# Refining a nanobody against a response regulator receiver protein

The target is a response regulator receiver protein from Alphaproteobacteria.

Target sequence: MNAPRVLIVEDEAVIAMALEMFLEELGAQVVATAGNVQEALQKATSEDFDIAFLDINLNGQKAHVLPGVLERRHKPFAFVTGYGEQGVLEAHADAPVVAKPFSRDAISTALEKLKSRLPGGPIG

Starting nanobody, numbered sequentially along its chain: QVQLVESGGGLAQAGGSLRLSCAASGRITANYIMAWFRQPPGKEREFVAAGFWSRDTTYYADSVKGRFTISRDNAKNTVYLQMNSLKPEDTAVYYCAAAELGSPALYRFITYWGQGTQVTVSS

Structure prediction before any mutation:
């Protein structure tokens, strides 16, 4: 089973590091991170990855276009959200949602759902 | 349980250097991220630098990139912040912080805070 390659979109460095640590412990490979909307759009459009974990509220800016970009590229993704962030979640109800604060188990559950959506799916 | 004690703060001139130390008492494991934050006078506490306890990955605020370096000595249970090319705007109380990833997660993932050490940079 190949390690899924992950894009992380998160503006708070310690949170991005926590995501990276959990994902790598779970057998994924974090290949890119983005901490602002411009960087996130660039990487979501052009980077070579399999799945993404997104906080769409980046430094107070809402990156509502990111889910659409990922869908057009057929890249499964999960939201990682703080308190009070609901609007974009309704438009993309199929995406797993990880509430902040999050645990390793919450990340594991989301990761397994995303892996099942990759072309070819998991091989048992 | 972890206690964090900062030291090495003080007065510096612009362009100078200081090295902050953060001694941890208690067990720091591979599941920790160690970080430095600072609170300038009259401003909110802000992120400065972070690093994994068990890996060489580090992160820096844009305002300190190329001037500050976070490092660690696992045998001494200590984290450092080397601050070079100091500017008056680096004046702040500097806090050591630890995020324990196996504990109940907090919004900012910080589990322990030190008491802070004052850094003052004169022009």
């Amino acid at each position: 089973m190949n390690a899924p390659r992950v894009l992380i979109v998160e503006d708070e460095a310690v949170i991005a590091m926590a995501l990276e640590m959990f994902l790598e412990e779970l057998g994924a490979q974090v290949v890119a991170t983005a901490g602002n909307v411009q960087e996130a759009l660039q990487k979501a459009t052009s980077e070579d990855f399999d799945i993404a974990f997104l906080d769409i509220n980046l430094n107070g800016q809402k990156a509502h276009v990111l889910p659409g970009v990922l869908e057009r590229r057929h890249k499964p993704f999960a939201f990682v959200t703080g308190y009070g962030e609901q609007g974009v979640l309704e438009a993309h109800a199929d995406a797993p949602v990880v509430a902040k604060p999050f645990s390793r188990d919450a990340i594991s559950t989301a990761l397994e759902k995303l892996k099942s959506r990759l072309p070819g799916g998991p091989i048992g | 349980q972890v206690q964090l004690v900062e030291s090495g703060g003080g007065l510096a001139q612009a362009g100078g250097s200081l090295r902050l130390s953060c001694a941890a008492s208690g067990r720091i494991t591979a599941n920790y991220i160690m970080a430095w934050f600072r609170q300038p006078p009259g401003k909110e506490r802000e992120f400065v630098a972070a690093g994994f306890w068990s890996r060489d990955t580090t992160y820096y605020a844009d305002s300190v990139k190329g001037r500050f370096t976070i490092s660690r000595d696992n045998a001494k249970n200590t984290v450092y912040l080397q601050m070079n090319s100091l500017k008056p705007e680096d004046t702040a109380v500097y806090y050591c912080a630890a995020a324990e990833l196996g504990s109940p997660a907090l919004y900012r993932f910080i589990t322990y805070w030190g008491q802070g050490t004052q850094v003052t940079v004169s022009s």

All structures and binding effects here are computed predictions, so experiments might show something different.

## The CDR2 and CDR3 contacts

Consider R55Y+Y107H, which is predicted to bind far worse than the starting baseline. In the binder, R55 of CDR2 forms a salt bridge with target E24, and Y107 of CDR3 rests against target K100. The mutant cannot be placed reliably on the target. Losing the charge pair may contribute, but neither change is tested alone.

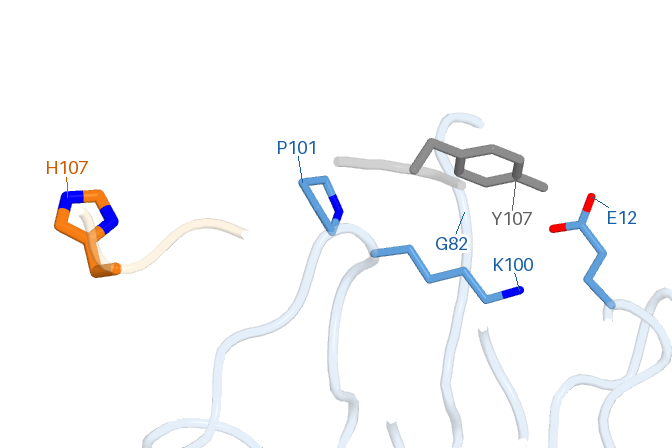
Y107H overlaid on the earlier pose near target K100 and P101, with the old side chain gray, the new one orange and target residues blue. Throughout, dashed lines are the polar contacts of just the one model drawn; a bond that most other predictions lack is treated as absent in the text.

Introducing G51E+T57R into CDR2 raises predicted affinity, making this the baseline. Binder T57 only grazes target M17 and E20, whereas the longer, positive arginine lies against E20 and forms a salt bridge with it. Position 51 stays marginal to M17, so the arginine is the likelier contributor, though the two are not separated.

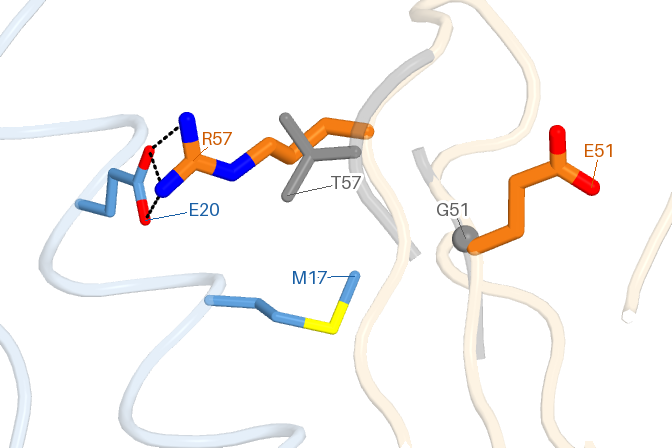
T57R and G51E with target M17 and E20.

Between I33L+R57Y+F109W and the baseline, predicted binding strongly favors the baseline. Binder I33 in CDR1 meets target V14 and M17, R57 pairs with target E20, and F109 in CDR3 meets target I15 and P101. No dependable pose emerges for the mutant. Tyrosine removes the charge, and the reshaped hydrophobic side chains may fit poorly.

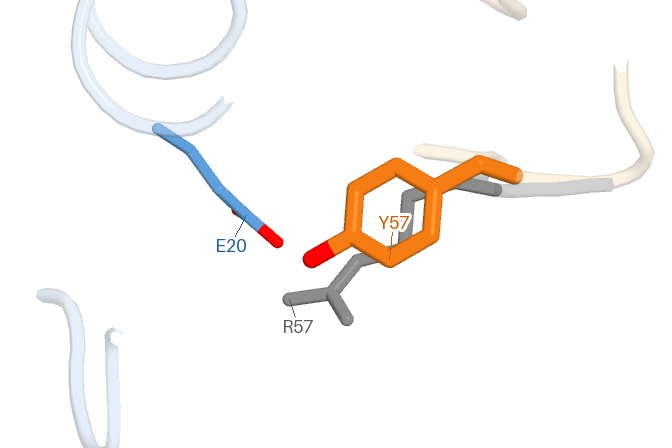
R57Y overlaid on the earlier pose beside target E20.

## Around target M17 and E20

Consider F52Y+L106P, which improves modelled binding and becomes the baseline. In CDR2, tyrosine keeps the ring's contacts with target M17 and M21 while adding hydrogen bonds to E20 and the M17 backbone. In CDR3, proline gives up leucine's contact with target F102 and only skims K100 and P101. The added hydroxyl plausibly explains the gain, although proline might also stiffen its loop.

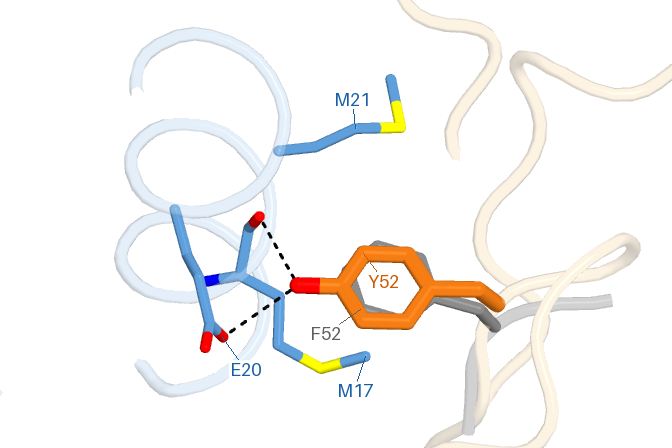
F52Y with target M17, E20 and M21.

Introducing E51H+Y59M into CDR2 lowers predicted affinity. Methionine keeps contact with target M17 and adds A13, but loses tyrosine's hydrogen bond to E20. Binder Y52 loses its hydrogen bonds too, while position 51 remains peripheral. Extra nonpolar contact apparently does not make up for the polar network.

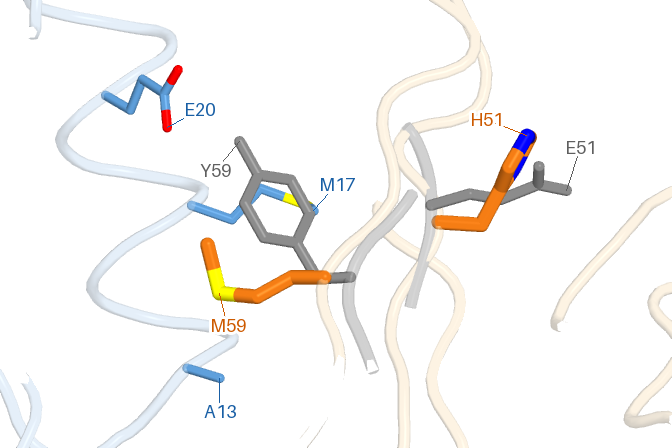
Y59M and E51H with target A13, M17 and E20.

Comparing I33E+Y52A+A99S with the baseline gives the baseline a large advantage in computed binding. Binder I33 sits against target V14, M17 and A18, a nonpolar patch likely to disfavor glutamate. Alanine removes both ring and hydroxyl from Y52, while A99 in CDR3 hardly reaches target V14. Without a trustworthy mutant pose, these explanations rest on the old contacts.

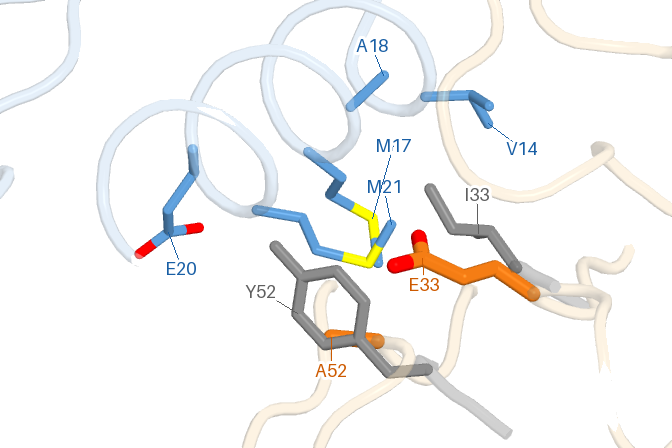
I33E and Y52A overlaid on the earlier pose with target V14, M17, A18, E20 and M21.

## The hydrophobic face under CDR3

Consider R57I+F109I, which is expected to weaken binding greatly. In the baseline, R57 bridges to target E20 and E24, and F109 spans target I15, A18, P101 and F102. Isoleucine supplies neither a charge nor a broad ring, so both sites may suffer, although the mutant's placement is uncertain.

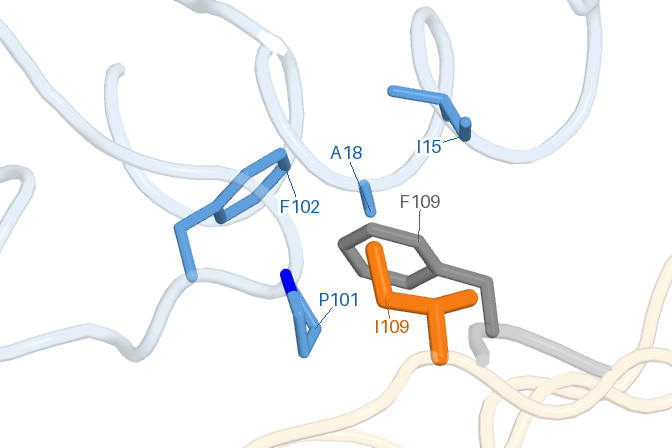
F109I with target I15, A18, P101 and F102.

Introducing I33V+F109L+I110T sharply lowers predicted affinity. The binder shifts, and neither L109 nor T110 holds a steady contact, whereas I110 previously met target V14. Binder V33 retains only target M17, and binder D62 ends up near the like-charged target E39. A smaller, more polar CDR3 surface may no longer hold the nanobody in place.

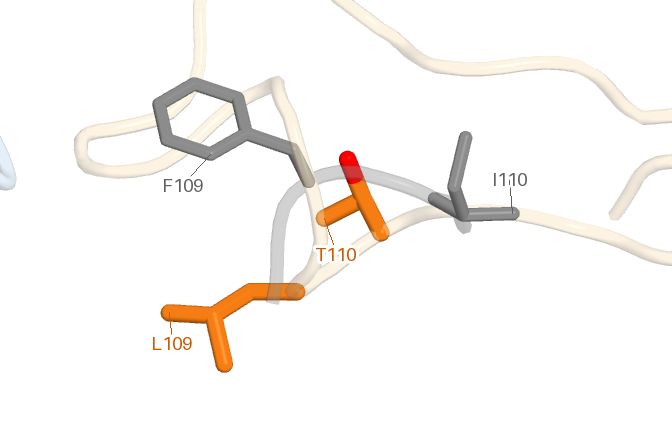
F109L and I110T, with the old binder overlaid on the new pose.

For Y52F+L101Q+Y107H versus the baseline, modelled binding heavily favors the baseline. Phenylalanine lacks the hydrogen-bonding hydroxyl of Y52, and glutamine puts a polar group where CDR3 leucine meets target A18, M21 and F22. Binder Y107 only brushes target P101 by now, so the other changes look more suspect, but there is no reliable pose to inspect.

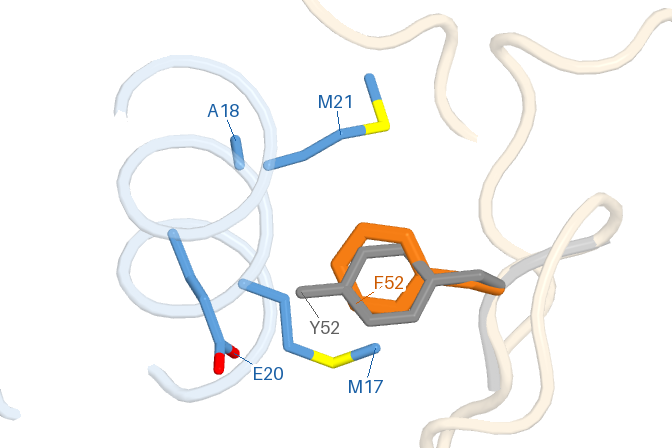
Y52F overlaid on the earlier pose with target M17, A18, E20 and M21.

## Charges facing target E20

Consider R57K+Y59E+Y107R, which is predicted to bind much more weakly. Glutamate replaces a hydrogen-bond partner of target E20 with a like charge, probably causing repulsion. Lysine keeps the charge of binder R57 but lacks its forked hydrogen-bonding group, and Y107R adds charge near target P101. The mutant's pose is unresolved, as is each change's share of the loss.

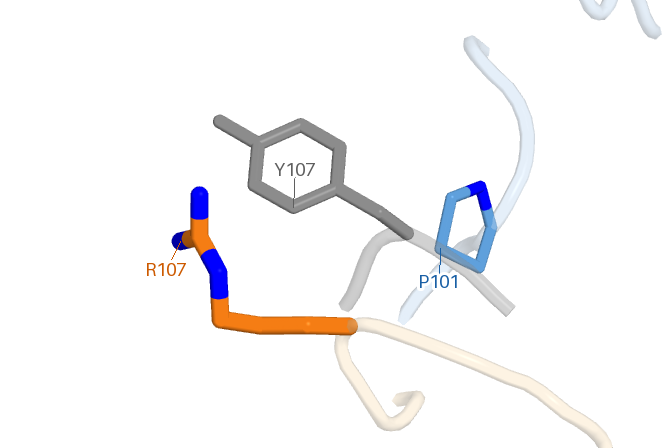
Y107R overlaid on the earlier pose beside target P101.

Introducing A30S+Y59R+T111N raises computed affinity, and all three changes enter the baseline. Arginine preserves tyrosine's contact with target M17 and replaces the hydrogen bond to E20 with a salt bridge. Binder R108 also gains contact with target E12, while binder position 30 scarcely reaches target M21 and position 111 makes no lasting contact. Alongside the methionine and glutamate mutants, this suggests that position 59 benefits from a hydrogen-bond donor, preferably a positive one.

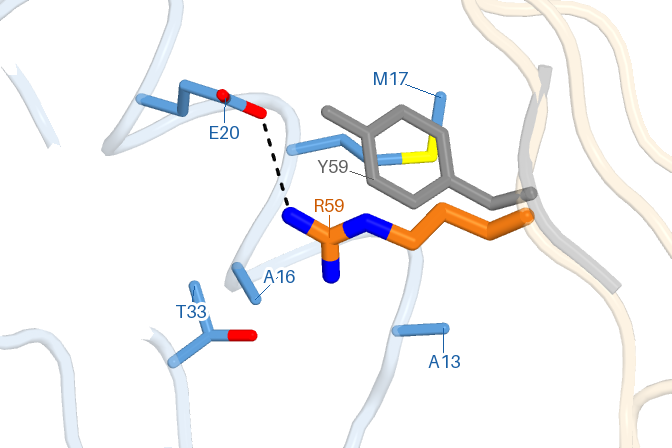
Y59R with target A13, A16, M17, E20 and T33.

## Around target A18, M21 and F22

Set S30T+L101S against the baseline, and the baseline leads by far in predicted binding. Binder L101 covers target A18, M21 and F22, but the small, polar serine reaches only M21. Position 30 loses its faint contact, binder R108 loses target E12, and binder F109 loses target P101. Reduced hydrophobic coverage is the likeliest cause.

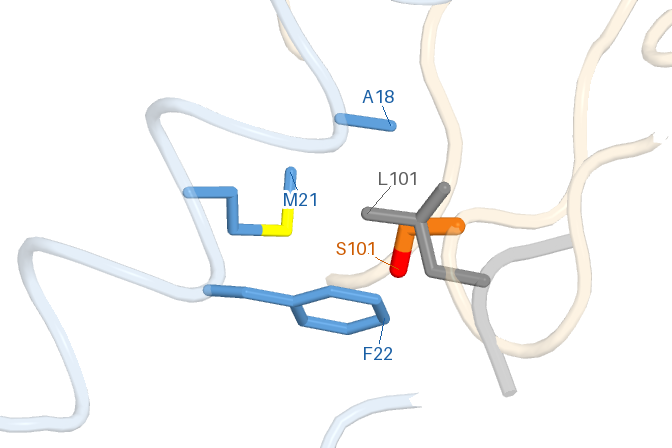
L101S with target A18, M21 and F22.

Consider I33V+E51G+G102D, which improves predicted binding and becomes the baseline. Valine keeps target V14 and M17 but gives up A18. Position 51, glycine again, stays marginal to target M17, as position 102 does to target F22. Binder N31 gains contact with target M21, while framework F37 and F47 lose target V14. These contacts do not readily explain the improvement.

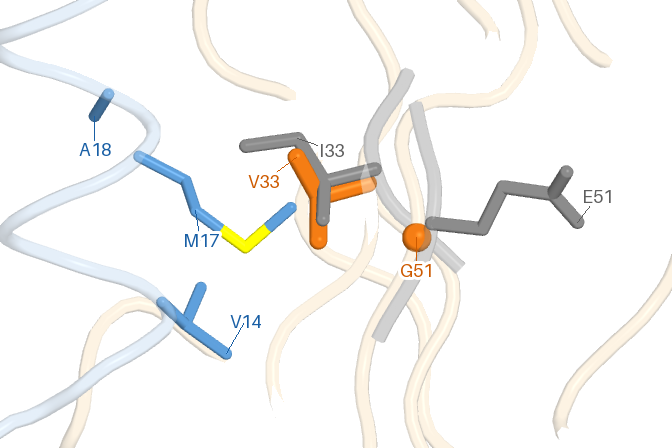
I33V and E51G with target V14, M17 and A18.

Introducing L101F+A105V into CDR3 greatly lowers modelled affinity. Phenylalanine touches target F22 as well as A18 and M21, which leucine meets in this baseline, but binder N31 loses target M21. Position 105 remains barely within reach of target P101. The contacts leave so large a loss unexplained, though the rigid ring may fit less comfortably than leucine.

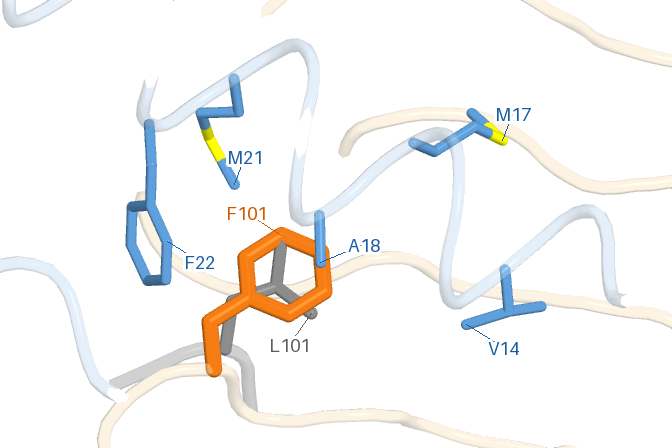
L101F with target A18, M21 and F22.

With N31T+Y52F versus the baseline, the baseline has a wide advantage in expected binding. Threonine in CDR1 still meets target M21, and phenylalanine still meets target M17 and M21, but the hydrogen bonds to E20 and the M17 backbone disappear. Binder R108 also loses a salt bridge with target E12. This supports a role for the tyrosine hydroxyl without isolating it.

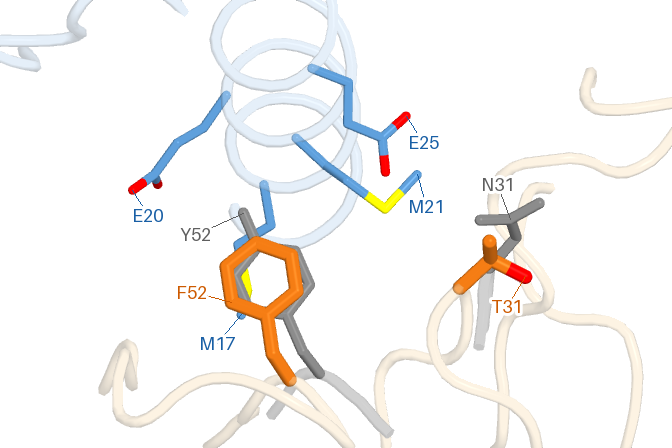
Y52F and N31T with target M17, E20, M21 and E25.

## The whole interface

The best design carries A30S+I33V+F52Y+T57R+Y59R+G102D+L106P+T111N. It is predicted to bind far better than the starting nanobody, with a confidently modelled interface.

Final sequence: QVQLVESGGGLAQAGGSLRLSCAASGRITSNYVMAWFRQPPGKEREFVAAGYWSRDRTRYADSVKGRFTISRDNAKNTVYLQMNSLKPEDTAVYYCAAAELDSPAPYRFINYWGQGTQVTVSS

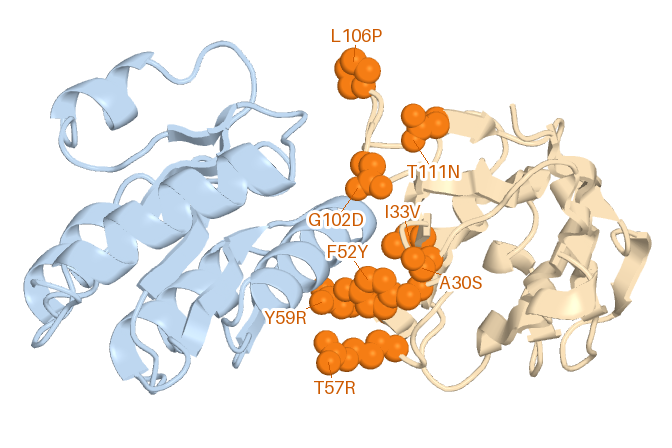
The final complex, with the target pale blue, the binder pale orange and side chains that differ from the start as orange spheres.

The predictions favor a binder that covers the nonpolar face of the target helix from A13 to E25 and meets its acidic edge with positive charge. In CDR2, that means arginines at 55, 57 and 59, which together pair with target E20, E24 and E25. Tyrosine at 52 joins the two surfaces, laying its ring against target M17 and M21 while hydrogen bonding to E20. In CDR3, R108 adds a salt bridge to target E12.

On the nonpolar face, the favored binder residues are valine or isoleucine at 33, leucine at 101, isoleucine at 110, and phenylalanine at 109, which reaches from the helix to target loop residues P101 and F102. The predictions argue against acidic residues at binder positions 33 and 59, removing the CDR2 arginines or the Y52 hydroxyl, and making 101 or 109 smaller or bulkier. Because every mutant combines changes, these preferences remain inferences from the pattern of outcomes.